# A helical minibinder against an anti-sigma factor antagonist

The starting design is a 75-residue minibinder of three helices, and modelling cannot place it reliably on its target, an anti-sigma factor antagonist from Bacillota. Every structure and binding outcome here comes from prediction rather than measurement.

Target sequence: MKITYIKKDKQLIFEIEEDIDECCVQKIRRRIDNEIQRYMPKEVIFDFSNVSFMDSAGIGLIIGRYKLINMIGGELKIANVNTQIQKIFEMSGLLRLIPVEQKNKKEVQYD

Starting design: NKEEERILEKLFSEIEEEFLEILLEILTARYEKDFEEYKKAGGKRKEELAESLEILATNIKVIIRILKKKAKERQ

Each variant is built from the running best, initially the starting design, and compared with it. Mutations are always in the binder, and target residues are identified as such.

## Side chains of helices 1 and 2

With L23→N, in helix 2, predicted affinity diminishes versus the running best. Neither design has a dependable placement, so contacts cannot explain the cost of this polar side chain.

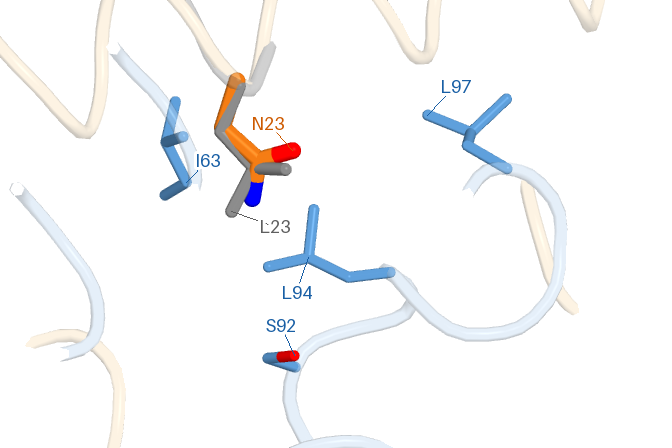
L23→N near target I63, S92, L94 and L97, with the old side chain in gray, the new in orange and target residues in blue. Only one of the repeated predictions is pictured each time, with dashes for its possible hydrogen bonds; the description keeps to bonds found in a majority of the models.

Binding to the target after I7→M, in helix 1, is predicted to be about unchanged. One nonpolar side chain replaces another, and the binder's position remains uncertain.

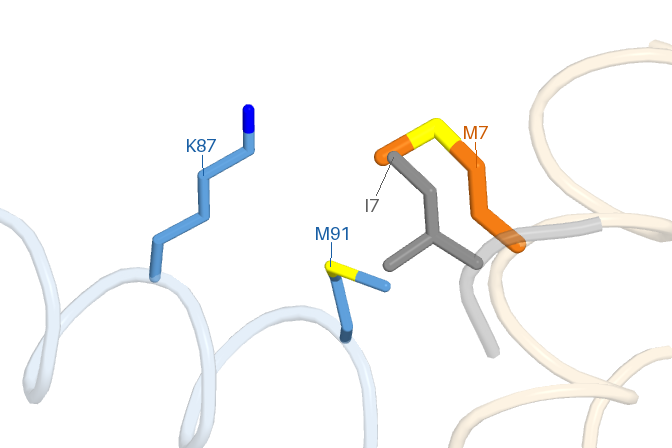
I7→M near target K87 and M91.

The F12→S variant shows poorer predicted binding. Helix 1 gives up an aromatic ring for a small hydroxyl group, though without a reliable complex no particular contact can be blamed.

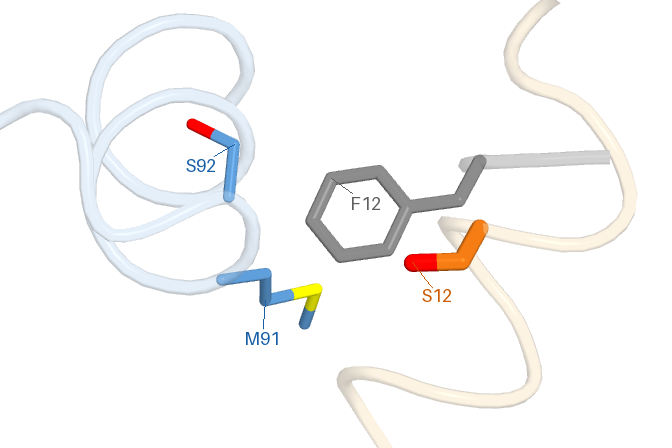
F12→S near target M91 and S92.

With R30→S, in helix 2, computed affinity is roughly retained. Removing the positive charge leaves the placement unresolved, and the starting design remains the running best.

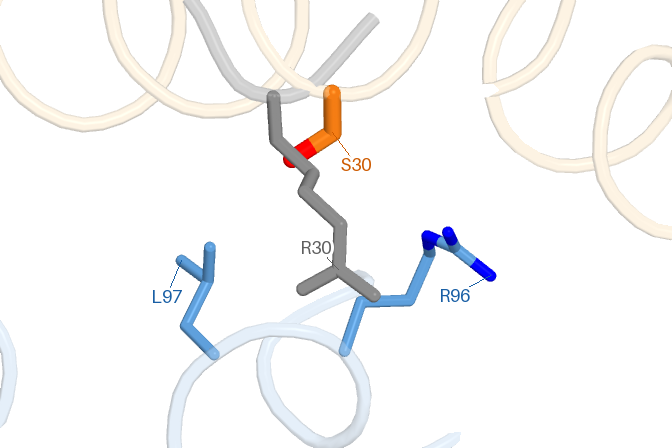
R30→S near target R96 and L97.

Binding after E14→G + F19→L + I26→F is predicted to improve greatly, and the binder now takes up a well-defined position. In helix 2, L19 rests against target G60 and I63, while F26 meets target Y66, K67 and L97. G14, in helix 1, only grazes target S56.

Leucine may fit the surface at target G60 better than a ring, and F26 may cover more nonpolar surface than isoleucine, but no mutation can be credited alone. All three are carried forward.

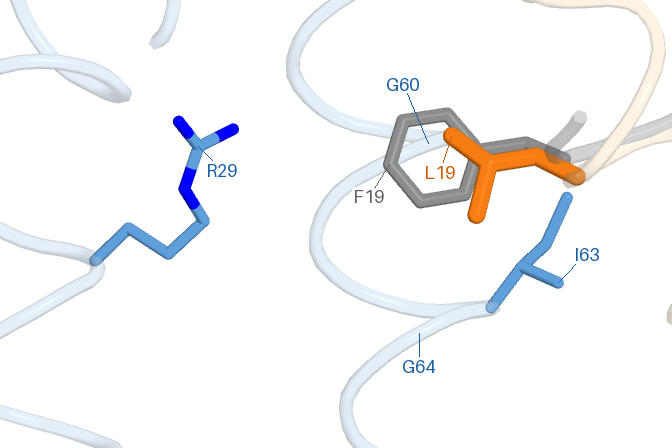
F19→L near target R29, G60, I63 and G64.

## Helix 1 and the adjoining loop

The F12→N variant shows far poorer predicted binding. F12 lies against target S92, whereas the asparagine variant has no reliable placement. A small amide probably cannot replace the ring's broad packing surface.

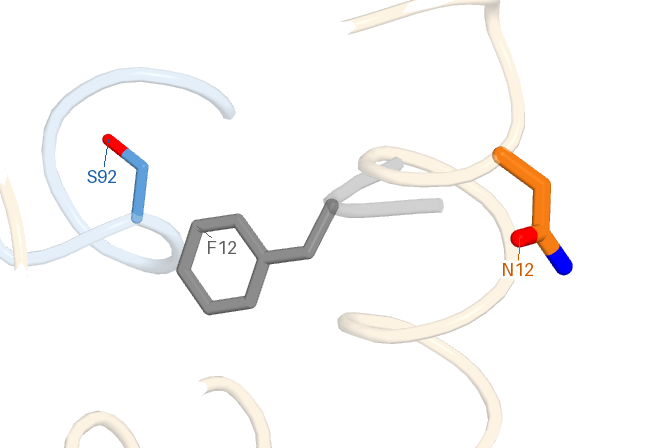
F12→N, overlaid on the earlier design's pose, near target S92.

With L11→A, predicted affinity falls sharply. L11 touches target I59 and makes a backbone hydrogen bond to target S56, while alanine merely brushes S56. Binder N59 gains contacts with target M91 and S92, but these apparently cannot make up for leucine's reach.

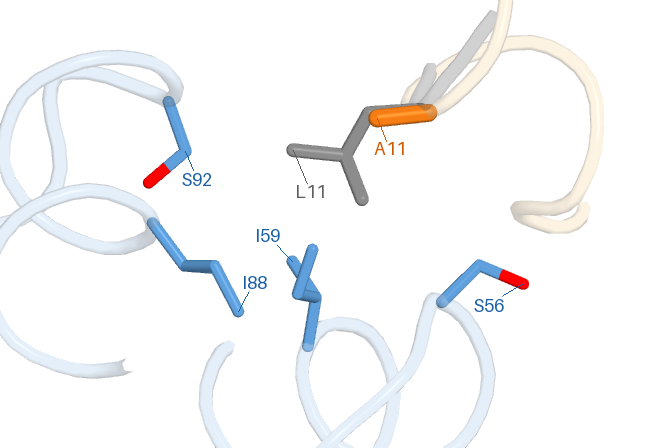
L11→A near target S56, I59, I88 and S92.

Binding after I15→H is predicted to be much reduced. From the loop following helix 1, I15 covers target S56, I59 and I63. With histidine the placement becomes uncertain, suggesting that a polar ring suits this largely aliphatic patch poorly.

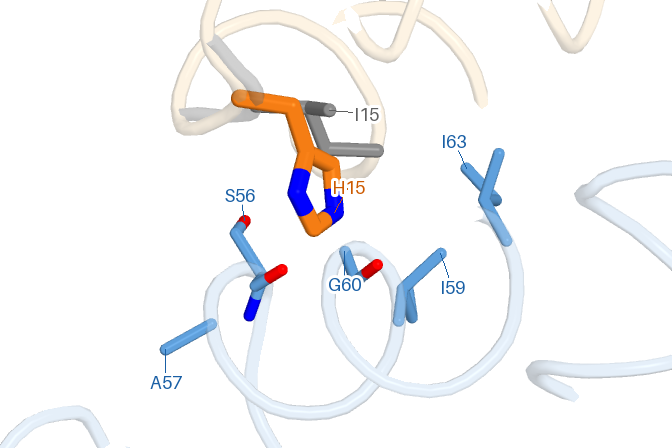
I15→H, overlaid on the earlier design's pose, near target S56, I59 and I63.

## Helices 2 and 3 along target M91 to L97

The L56→F variant shows poorer predicted binding. Either side chain reaches target R96 from helix 3, and binder L11 and N59 even gain contacts. The contacts therefore leave the loss unexplained.

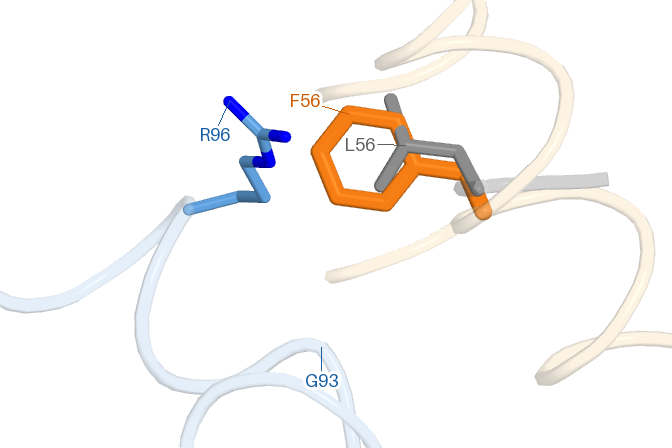
L56→F near target G93 and R96.

With L27→D, in helix 2, computed affinity drops steeply. L27 sits against target G93 and L97, and the aspartate variant no longer docks convincingly. Burying a carboxylate there would probably strip away its water without supplying a partner charge.

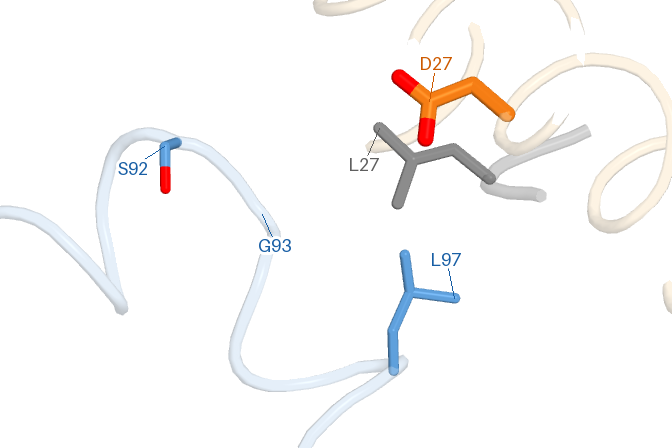
L27→D near target S92, G93 and L97.

Binding after R30→Y is predicted to stay about the same. R30 lies along target R96 and hydrogen-bonds to its backbone. Tyrosine loses that bond but touches both R96 and L97 of the target. Meanwhile binder D34 forms a salt bridge with target R96, and binder N59 engages target M91 and S92. These gains may offset the loss, and the running best keeps R30.

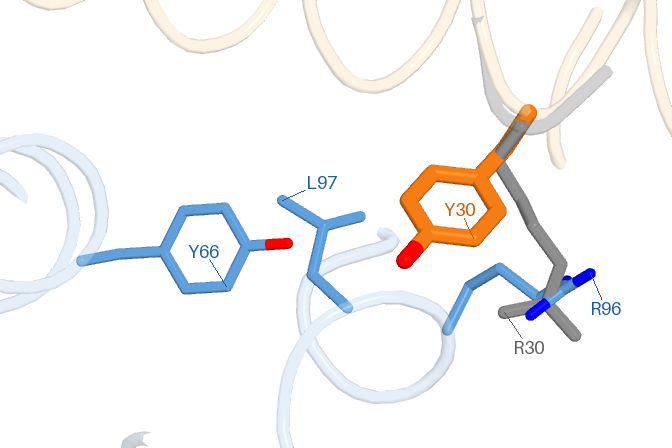
R30→Y near target Y66, R96 and L97.

The L23→F variant shows far better predicted binding. Leucine contacts only target I63, whereas phenylalanine also reaches target L94 and L97. The ring plausibly fills a hydrophobic space between them, consistent with the poorer result for the small, polar asparagine.

Other contacts shift too. Binder I15 and L19 release target I63, binder L11 settles against target S56, and binder N59 meets target M91 and S92. F23 joins the running best.

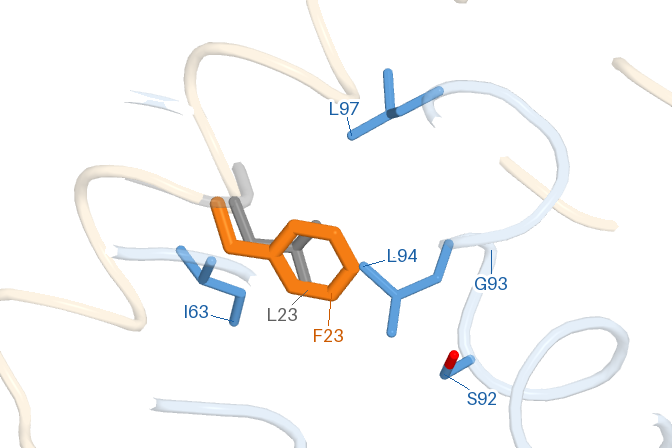
L23→F near target I63, L94 and L97.

With N59→A, in helix 3, predicted affinity improves over the running best. Asparagine hydrogen-bonds to the backbone of target M91 and leans on target S92. Alanine scarcely reaches either, but binder L8 now contacts target S92. The smaller residue may allow closer seating, and a hydrogen bond does not always repay the cost of burying an amide. A59 is carried forward.

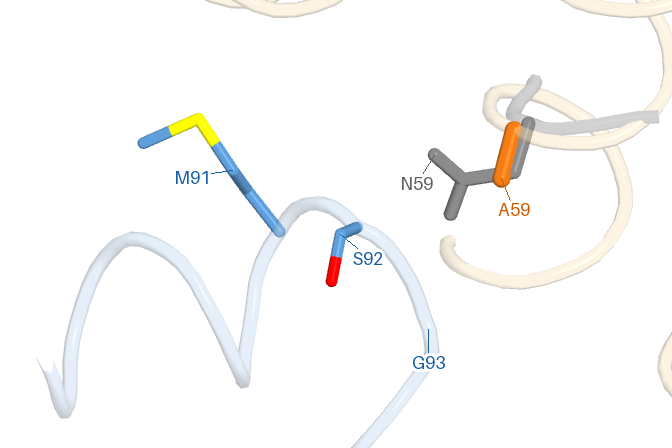
N59→A near target M91, S92 and G93.

Binding after R30→W is predicted to be reduced. Tryptophan still touches target R96 but lacks the backbone hydrogen bond, and both it and binder L27 lose contact with target L97. Binder R45 also comes close to the like-charged target R96. Any of these changes could contribute.

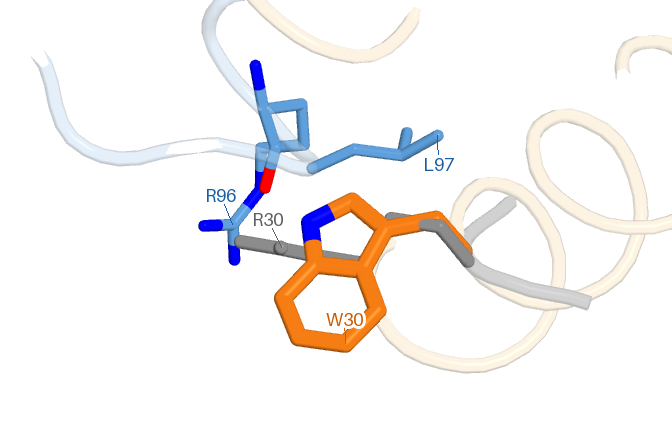
R30→W near target R96 and L97.

The L56→E variant shows essentially unchanged predicted binding. Glutamate preserves the packing against target R96 and adds a salt bridge to it, whose benefit may be cancelled by the cost of desolvating the charges. L56 stays.

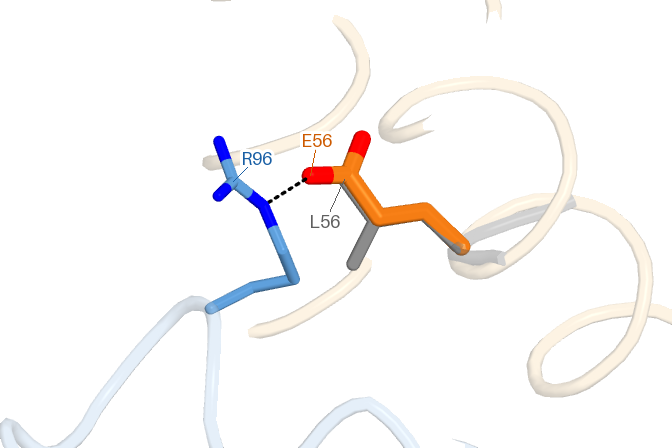
L56→E near target R96.

## Across the binding face

With F12→Q, predicted affinity is greatly diminished. The ring that rests on target S92 is gone, and the complex becomes ill-defined. Serine, asparagine and glutamine all fare worse here, which suggests a need for nonpolar bulk.

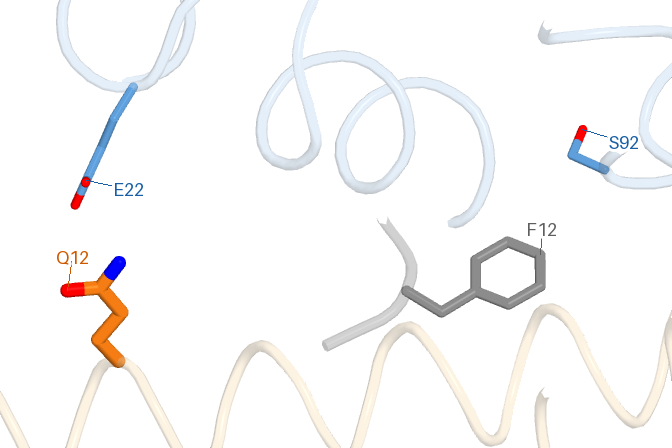
F12→Q, overlaid on the earlier design's pose, near target E22 and S92.

Binding after L11→D + L27→Q + S52→D is predicted to be far weaker. Beforehand, L11 contacts target D55, S56 and I59, L27 contacts target G93 and L97, and S52 in helix 3 just skims target R96. Afterwards no placement is dependable. Losing both leucines and bringing a negative charge near target D55 are plausible causes, but their effects cannot be separated.

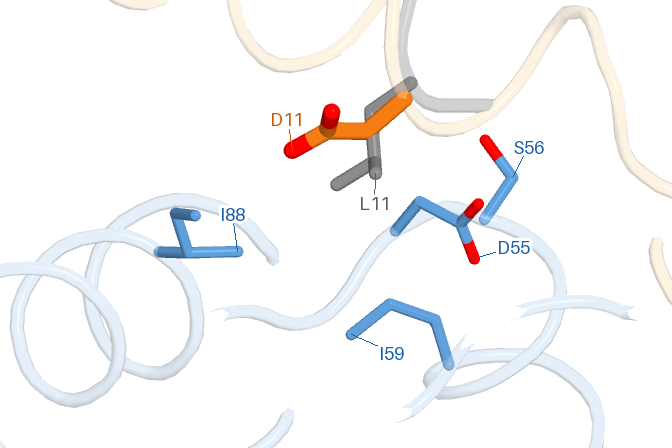
L11→D, overlaid on the earlier design's pose, near target D55, S56, I59 and I88.

The R30→L variant shows poorer predicted binding. Leucine maintains contact with target R96 and L97, but its side chain cannot donate the hydrogen bond. That bond seems useful once the binder is seated: tyrosine breaks even alongside new contacts elsewhere, and serine is neutral in a design with no settled position.

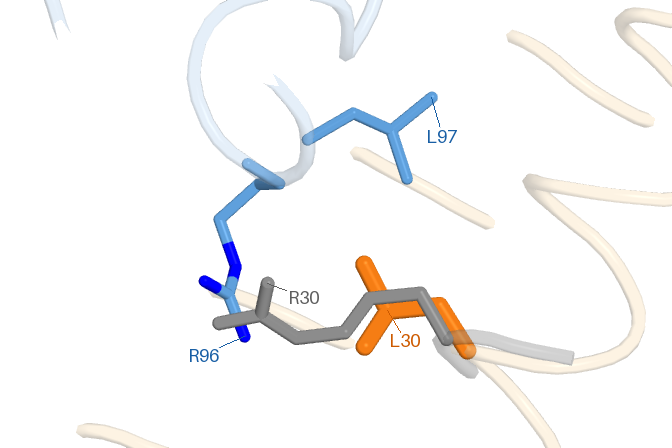
R30→L near target R96 and L97.

With F26→Y + L27→Y + I55→Y, computed affinity falls far below that of the running best. F26 normally meets target Y66, K67 and L97, L27 meets target G93 and L97, and I55 in helix 3 lightly touches target E90, M91 and G93. The variant cannot be placed reliably. Crowding or buried hydroxyl groups may be responsible, though no single tyrosine can be blamed.

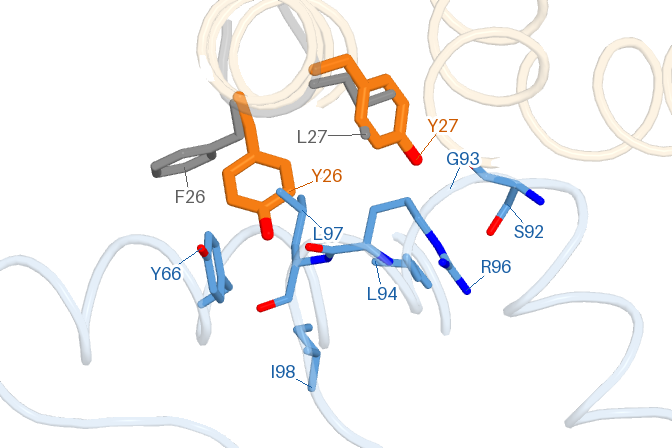
F26→Y + L27→Y, overlaid on the earlier design's pose, near target Y66, G93 and L97.

## The whole interface

The overall best design carries E14→G + F19→L + L23→F + I26→F + N59→A. It has a confidently modelled interface and is predicted to bind far better than the start.

Final sequence: NKEEERILEKLFSGIEEELLEIFLEFLTARYEKDFEEYKKAGGKRKEELAESLEILATAIKVIIRILKKKAKERQ

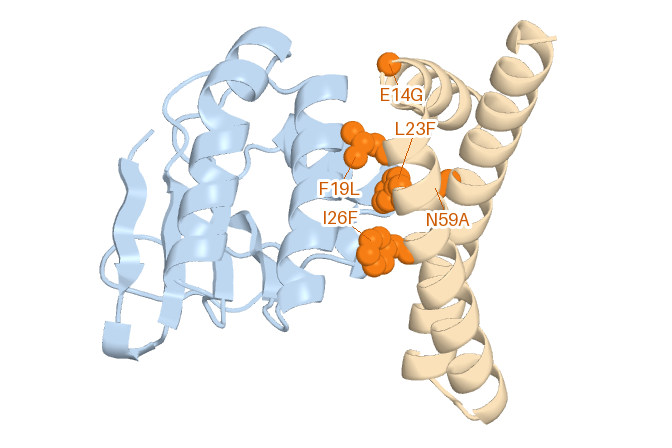
The final complex, with the target in pale blue, the binder in pale orange and side chains that differ from the start as orange spheres.

The predictions favor a broad nonpolar face centred on helix 2. Binder F23 spans target I63, L94 and L97, and gives the largest gain traced to a single mutation. Beside it, binder L27 covers target G93 and L97, and binder I22 meets target I63 and K67. Binder L19 against target G60 and binder F26 against target Y66, K67 and L97 are supported only as a group with G14.

Along helix 1 and its loop, the predictions favor substantial hydrophobic side chains: binder L11 and I15 against target S56 and I59, and binder F12 against target S92. Binder E4, I7 and L8 add packing around target M91. Alanine is preferred to asparagine at binder position 59, and arginine at position 30 supplies a hydrogen bond to the backbone of target R96.

The substitutions to avoid, by these predictions, are polar or charged residues at binder positions 12, 15, 23 and 27, a shortened side chain at 11, tryptophan or leucine at 30, phenylalanine at 56, and tyrosines together at 26, 27 and 55. Variants that add a salt bridge to target R96 bring no net predicted gain, so well-fitted hydrophobic packing takes priority.